The target is a cyanovirin-N domain-containing protein from Trichoderma.

Target sequence: MQTKSFAALAIVALGQFIAGASANSGYAGSCTNIQIYPPDGNTNYWKIAADCKNNAGQTNLNTKINIDSCFSNSNGALVAQLNGSFHSSCTNIILTGTVLSASCRNTGGANVNTSIDTNNVIGNADGALYCFNQGNL

Starting antibody Fv, with heavy and light chains each numbered sequentially: VH: QVQLVQSGAEVKKPGASVKVSCKASGYTFTKYYIHWVRQAPGQRPEWMGWIYNGENFTKYSQKFQDRVNLTRDTSASTVFMELINLRFEDTAIYYCIRIDKYNPWGQGTLVTVSS VL: EIVLTQSPLSLPVTLGQPASISCRSSQDLSRAKDDIELNWFQQRPGQSPRRLIYKVSNRDSGVPDRFSGSGSGTDFTLRISRVEAEDIGVYYCMQGTYEPYTFGQGTRLEIK

In silico complex, binder last:
Amino acid sequence: MQTKSFAALAIVALGQFIAGASANSGYAGSCTNIQIYPPDGNTNYWKIAADCKNNAGQTNLNTKINIDSCFSNSNGALVAQLNGSFHSSCTNIILTGTVLSASCRNTGGANVNTSIDTNNVIGNADGALYCFNQGNL
Amino acid sequence: QVQLVQSGAEVKKPGASVKVSCKASGYTFTKYYIHWVRQAPGQRPEWMGWIYNGENFTKYSQKFQDRVNLTRDTSASTVFMELINLRFEDTAIYYCIRIDKYNPWGQGTLVTVSS
Amino acid sequence: EIVLTQSPLSLPVTLGQPASISCRSSQDLSRAKDDIELNWFQQRPGQSPRRLIYKVSNRDSGVPDRFSGSGSGTDFTLRISRVEAEDIGVYYCMQGTYEPYTFGQGTRLEIK
């Protein structure tokens, strides 16, 4: 028996299929101190940083991922997409827990409030953050 | 080349506020953070927070969160640090800094709080 | 918040002799991959702080090669291989790994 929240959000004890999540998601289960950072002058992408457990049980501090490589704006909606460059058409970018929120321009030119749970897209592999088989920074 | 030029020294009474400016030149202002650090006489430097100049995104040290406000004017390439409800212990030199590989500092602004 | 503890707090040294300054972090600053944001600053009398070393061991541009940094985990060291008169001042370690960013108490280097 499963609820909508269980089927959509929680990774399933069913083993074979993870609806709405990549095979390499769920970083919040092994990472803490999750923060978001705007681009610095040497890069043009937003980052998530976190302290993540590696396979040896040690915590890798302040490991980062380029989240413009993980998300795009699809007609005013944040979606998971490799190298989606979401921030080029989004503003008011905020991370609350694992939920990324922004105001994103739709195809009609209007700004639409949207959010996506980054825990369904970003994973921790041996203390390194990644999405879509792209490693951390 | 890269320069951060701050406004001049200020003398304030307790309970007043101060607004220190930091004008940037020699680089693309909107691509960088500006950090603020203060140093009271004979004390270690103390980090206050930063502002990202591409968007009005700020982070503050918890110690200053209720009294400091960082803003920017992108057309003037200028960041402002406002500190309210001044106390005697706020007497310090206030620095704006671009913390990166090149790490330029403003020249500092002395704020003196006296009765 | 991460506390950085420097030792010694006062360091009298003979010109031409080496000097070492220790910085201990209350929390392990190790990284999974690349960099520990542990920096060293010099503050000469009457001047603003100047960064000497960034990311543990990298010298800033214009910093003499007699300055070096090392360390990992919780223990970090600034070394001056041969102290010169211009080296007089206060030295601070600083960590930029976790907000709030924090400084050590400082080590006053003086010529004896």

The structures and binding effects described here come from computation, so experiments might show something different.

The first variant, light E99M, is predicted to diminish binding sharply. In the starting design, light Glu99 in CDR-L3 rests against target Tyr37. With methionine there, no reliable binding pose emerges. This suggests that the carboxylate supplies something a nonpolar side chain of similar length cannot, and the starting design remains the parent.

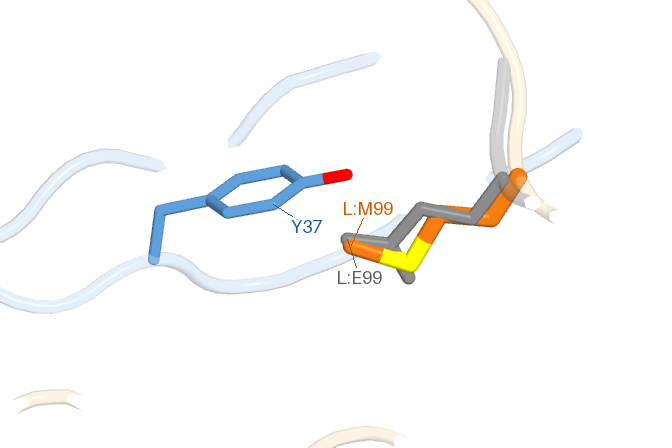
Light E99M laid onto the parent's pose near target Tyr37, with the old side chain gray, the new one orange and the target blue. Each close-up shows one of several predicted models, with close polar atoms joined by dashes; only those that persist from model to model count as bonds in the text.

With light T97I, predicted affinity is much higher, and this variant becomes the parent. The replacement keeps a branched side chain in CDR-L3 but trades the hydroxyl for more hydrocarbon. Both threonine and isoleucine only graze target Asn62 in this comparison, so the contacts do not explain the gain.

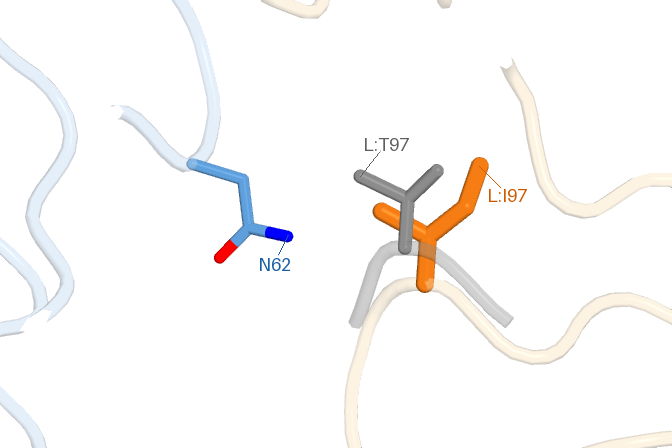
Light T97I beside target Asn62.

The pair heavy W50F and heavy F57R is strongly disfavored by the calculation. In the parent's CDR-H2, Trp50 lies against target Tyr37 and Pro38, while heavy Phe57 covers target Ile36, Pro38 and Trp46. The variant has no dependable pose. Shrinking one ring and exchanging the other for a charge probably spoils the fit to this largely nonpolar patch, though neither replacement can be blamed alone.

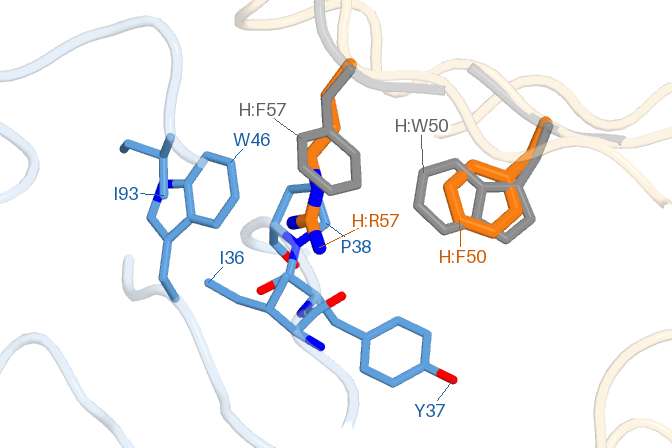
Heavy W50F and F57R laid onto the parent's pose, with target Ile36, Tyr37, Pro38, Trp46 and Ile93.

Combining heavy Y33E with heavy F57I is predicted to be very damaging. Heavy Tyr33 in CDR-H1 normally sits against target Pro38 and hydrogen-bonds to its backbone, and heavy Phe57 meets the same proline. The variant cannot be placed on the target with confidence. Aromatic faces pair well with proline rings, so losing both is a plausible cause, but their shares are unresolved.

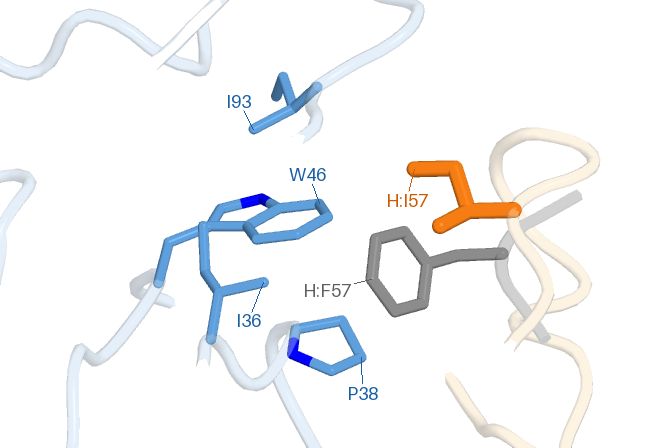
Heavy F57I with target Ile36, Pro38, Trp46 and Ile93.

Light Y98R is predicted to boost binding and is carried forward. Light Tyr98 in CDR-L3 touches target Asp51 and hydrogen-bonds to it. Arginine stays against that aspartate and forms a salt bridge, so the likely benefit is a positive partner for the target's negative charge.

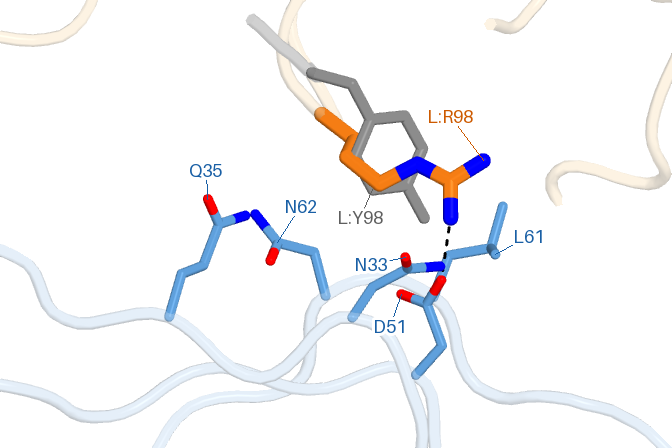
Light Y98R among target Asn33, Gln35, Asp51, Leu61 and Asn62.

For light R31F, predicted affinity is lower than the new parent's. Light Arg31 in CDR-L1 hydrogen-bonds to the backbone of target Leu61, although it lies near the like charge of target Lys64. Phenylalanine leans on target Gln58 and bonds to Leu61 backbone to backbone. Elsewhere, heavy Glu55 and light Lys33 gain hydrogen bonds to the target's backbone, but light Arg98 loses its packing against target Asp51 and light Glu99 its hydrogen bond to target Tyr37. The cost may therefore lie in disturbing CDR-L3.

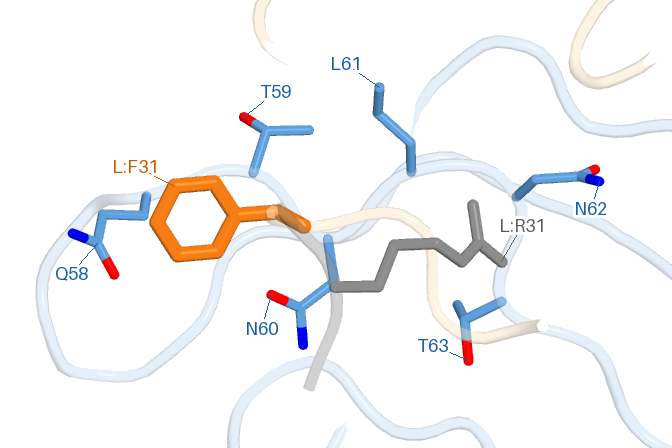
Light R31F along the target stretch from Gln58 to Thr63.

The calculation disfavors heavy Y32H. Heavy Tyr32 lies against target Gly41, a loop residue that histidine scarcely reaches. Glycine has no side chain to offer, so a large ring may be needed to make close contact with it.

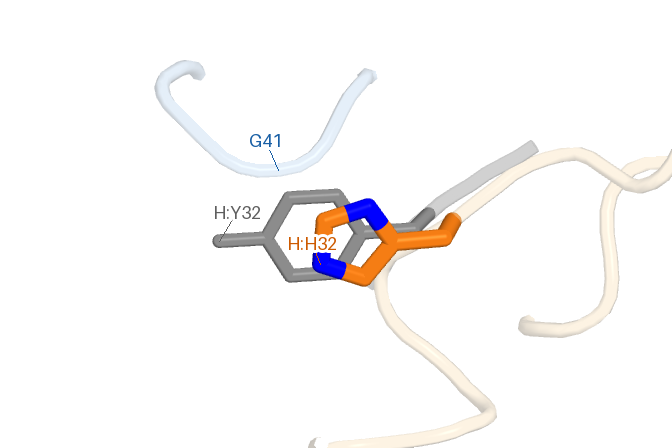
Heavy Y32H beside target Gly41.

Light A32L is predicted to be tolerated, with no clear gain, and is not adopted. Alanine only brushes target Asn60, whereas leucine hydrogen-bonds to it through the binder's backbone. That bond does not directly use the larger side chain and appears to add little.

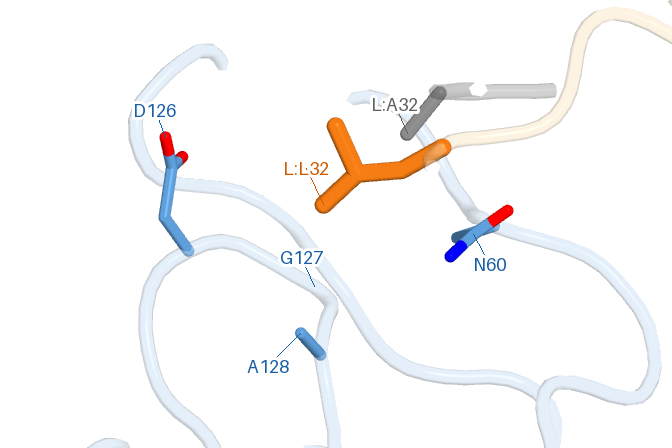
Light A32L with target Asn60, Asp126, Gly127 and Ala128.

Light R31K leaves predicted affinity about the same, so the parent keeps arginine. Lysine gives up the hydrogen bond to the backbone of target Leu61 and only skims target Asn60 and Leu61, while light Arg98 loses its packing against target Asp51. The close approach to the positive charge of target Lys64 also disappears, which may offset these losses.

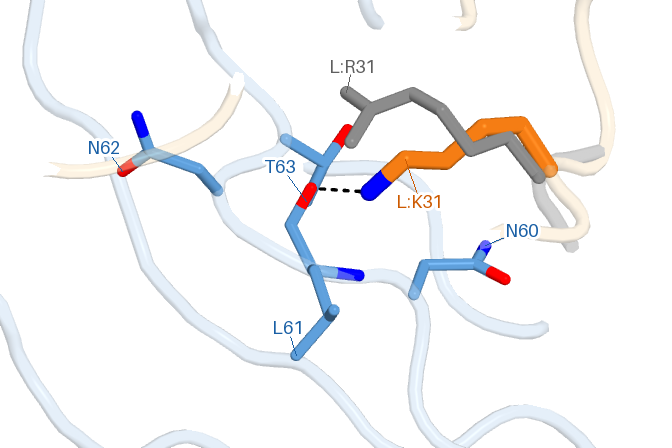
Light R31K near target Asn60, Leu61, Asn62 and Thr63.

Together, light S30T and light I97M are neutral in the calculation, and neither is kept. Light Ser30 has only a glancing contact with target Thr59, whereas threonine meets target Gln58 and Asn60 and forms a main-chain hydrogen bond with target Leu61. Methionine does what isoleucine does in the current parent, resting on Leu61 and bonding through its backbone to target Asn62. Added contacts evidently need not raise predicted affinity.

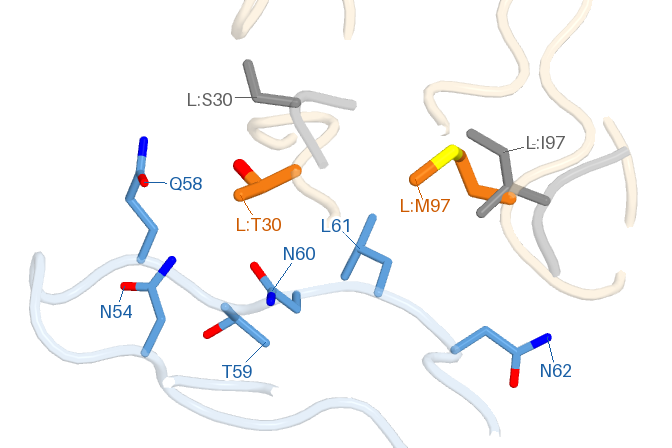
Light S30T and I97M with target Asn54 and Gln58 through Asn62.

The variant carrying light Q27L and light I97L is predicted to be advantageous and becomes the parent. Light Gln27 hardly reaches target Leu61, but leucine settles against it. Light Leu97 keeps the Leu61 contact and the backbone hydrogen bond to target Asn62, and also presses against that asparagine.

The pose shifts as well. Heavy Glu55 gains a hydrogen bond to the backbone of target Asn92, and heavy Lys59 gains one to target Tyr37. Light Arg31 now meets target Gln58, moves clear of target Lys64 and loses a hydrogen bond to the Leu61 backbone, while light Arg98 no longer packs against target Asp51. Better nonpolar cover for Leu61 is a reasonable explanation, but the two replacements and the shift cannot be separated.

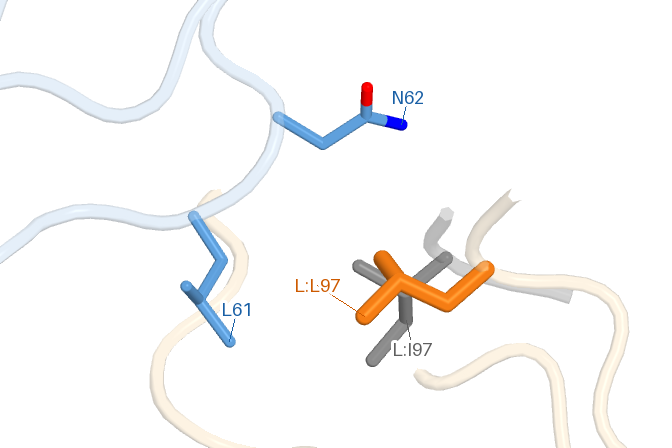
Light I97L beside target Leu61 and Asn62.

Heavy W50R gives a far lower predicted affinity. Where tryptophan spans target Tyr37 and Pro38, arginine makes only faint contact with Tyr37. Heavy Lys59 and light Glu99 also lose their hydrogen bonds to that tyrosine, and Glu99 stops packing against it. The broad indole ring thus seems to support how both chains hold Tyr37.

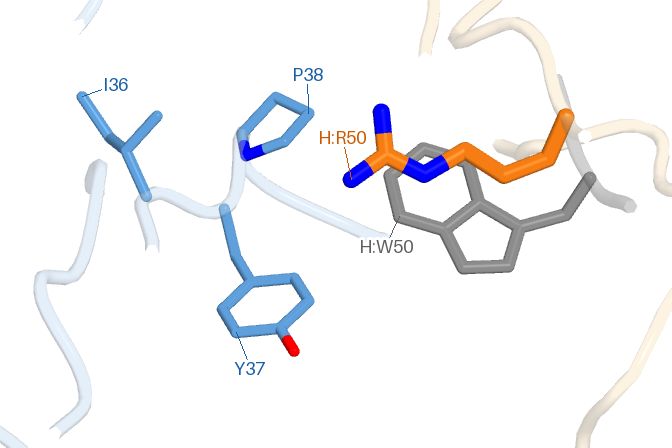
Heavy W50R with target Ile36, Tyr37 and Pro38.

At the same position, heavy W50D is predicted to diminish binding greatly. Aspartate makes no lasting contact with the target. Heavy Tyr52 picks up contacts with target Pro39 and Asp40, and heavy Lys59 trades its bond to target Tyr37 for one to the backbone of target Ile36. Heavy Tyr33 and Glu55 lose their bonds to the backbone of target Pro38 and Asn92, respectively. Since either charge fares badly here, the missing aromatic surface is the likely common cause.

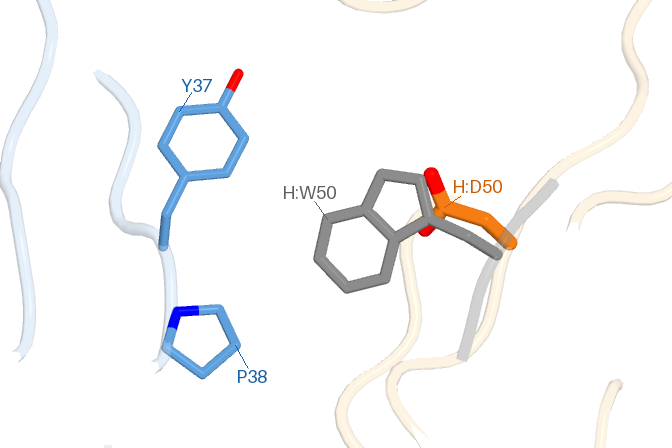
Heavy W50D with target Tyr37 and Pro38.

Light R31L is neither favored nor disfavored by the calculation, and the parent stands. In the shifted pose, light Arg31 lies against target Gln58 and Leu61 and hydrogen-bonds to the backbone of target Thr59 and Leu61. Leucine retains just the packing and main-chain bond with Leu61, which suggests that the positive charge is dispensable.

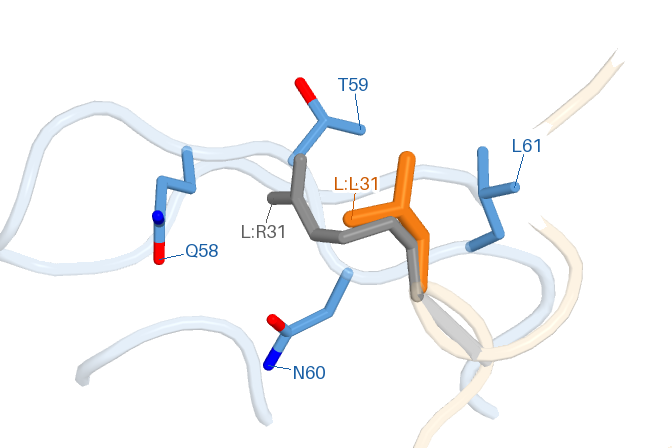
Light R31L along target Gln58, Thr59, Asn60 and Leu61.

Predicted affinity is essentially unchanged by heavy E55Q, which is not carried forward. Glutamine keeps the hydrogen bond to the backbone of target Asn92, adds one to that of target Ile93 and touches target Trp46. This loop seems to accept an acid or an amide about equally well.

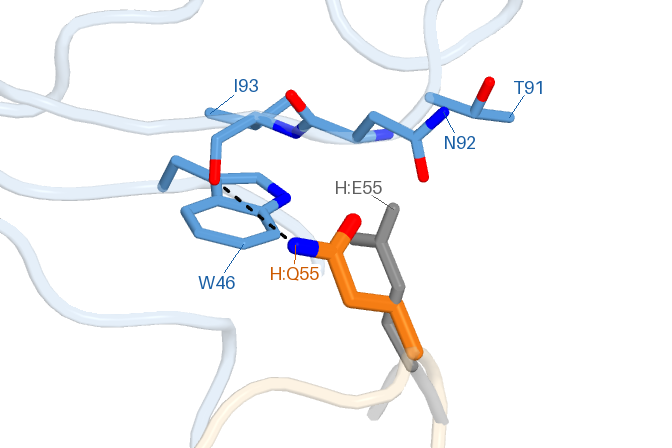
Heavy E55Q with target Trp46, Thr91, Asn92 and Ile93.

Heavy Y32L together with light R31S is predicted to be severely damaging. Heavy Leu32 loses the tyrosine's hold on target Gly41, and light Ser31 replaces arginine's packing and hydrogen bonds with marginal contact at target Asn60 and Leu61. A new bond from heavy Lys59 to the backbone of target Ile36 does not compensate. The result agrees with the earlier cost of replacing heavy Tyr32, but serine may contribute too.

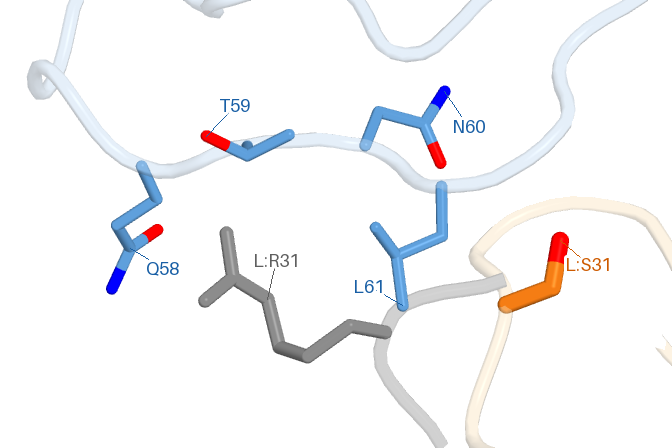
Light R31S along target Gln58, Thr59, Asn60 and Leu61.

The best design overall carries light Q27L, T97L (by way of isoleucine) and Y98R, with the heavy chain unchanged. Its predicted affinity is much higher than the starting design's, and its interface is modelled with confidence.

Final sequence: VH: QVQLVQSGAEVKKPGASVKVSCKASGYTFTKYYIHWVRQAPGQRPEWMGWIYNGENFTKYSQKFQDRVNLTRDTSASTVFMELINLRFEDTAIYYCIRIDKYNPWGQGTLVTVSS VL: EIVLTQSPLSLPVTLGQPASISCRSSLDLSRAKDDIELNWFQQRPGQSPRRLIYKVSNRDSGVPDRFSGSGSGTDFTLRISRVEAEDIGVYYCMQGLREPYTFGQGTRLEIK

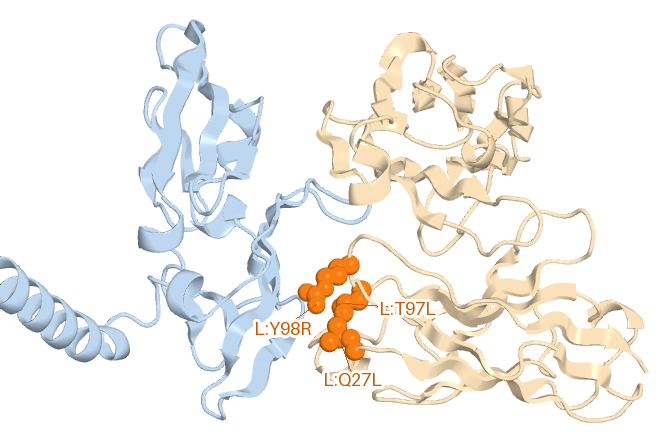
The final complex, with the target pale blue, the binder pale orange and side chains that differ from the start as orange spheres.

Against this target, the predictions favor an aromatic heavy-chain surface over target Ile36 to Gly41 and Trp46. The evidence is most direct for heavy Trp50 and Tyr32. Heavy Tyr33 and Phe57 are replaced only in paired variants, and heavy Tyr52 makes contact but is untested. On the light chain, they favor glutamate at 99 against target Tyr37, arginine at 98 opposite target Asp51, and aliphatic side chains at 27 and 97 around target Leu61.

There is more freedom at heavy 55, which accepts glutamine, at light 32, which accepts leucine, and at light 31, which accepts lysine or leucine. The predictions argue against phenylalanine at light 31, methionine at light 99, and smaller or charged side chains in place of the heavy-chain aromatics, above all at Trp50.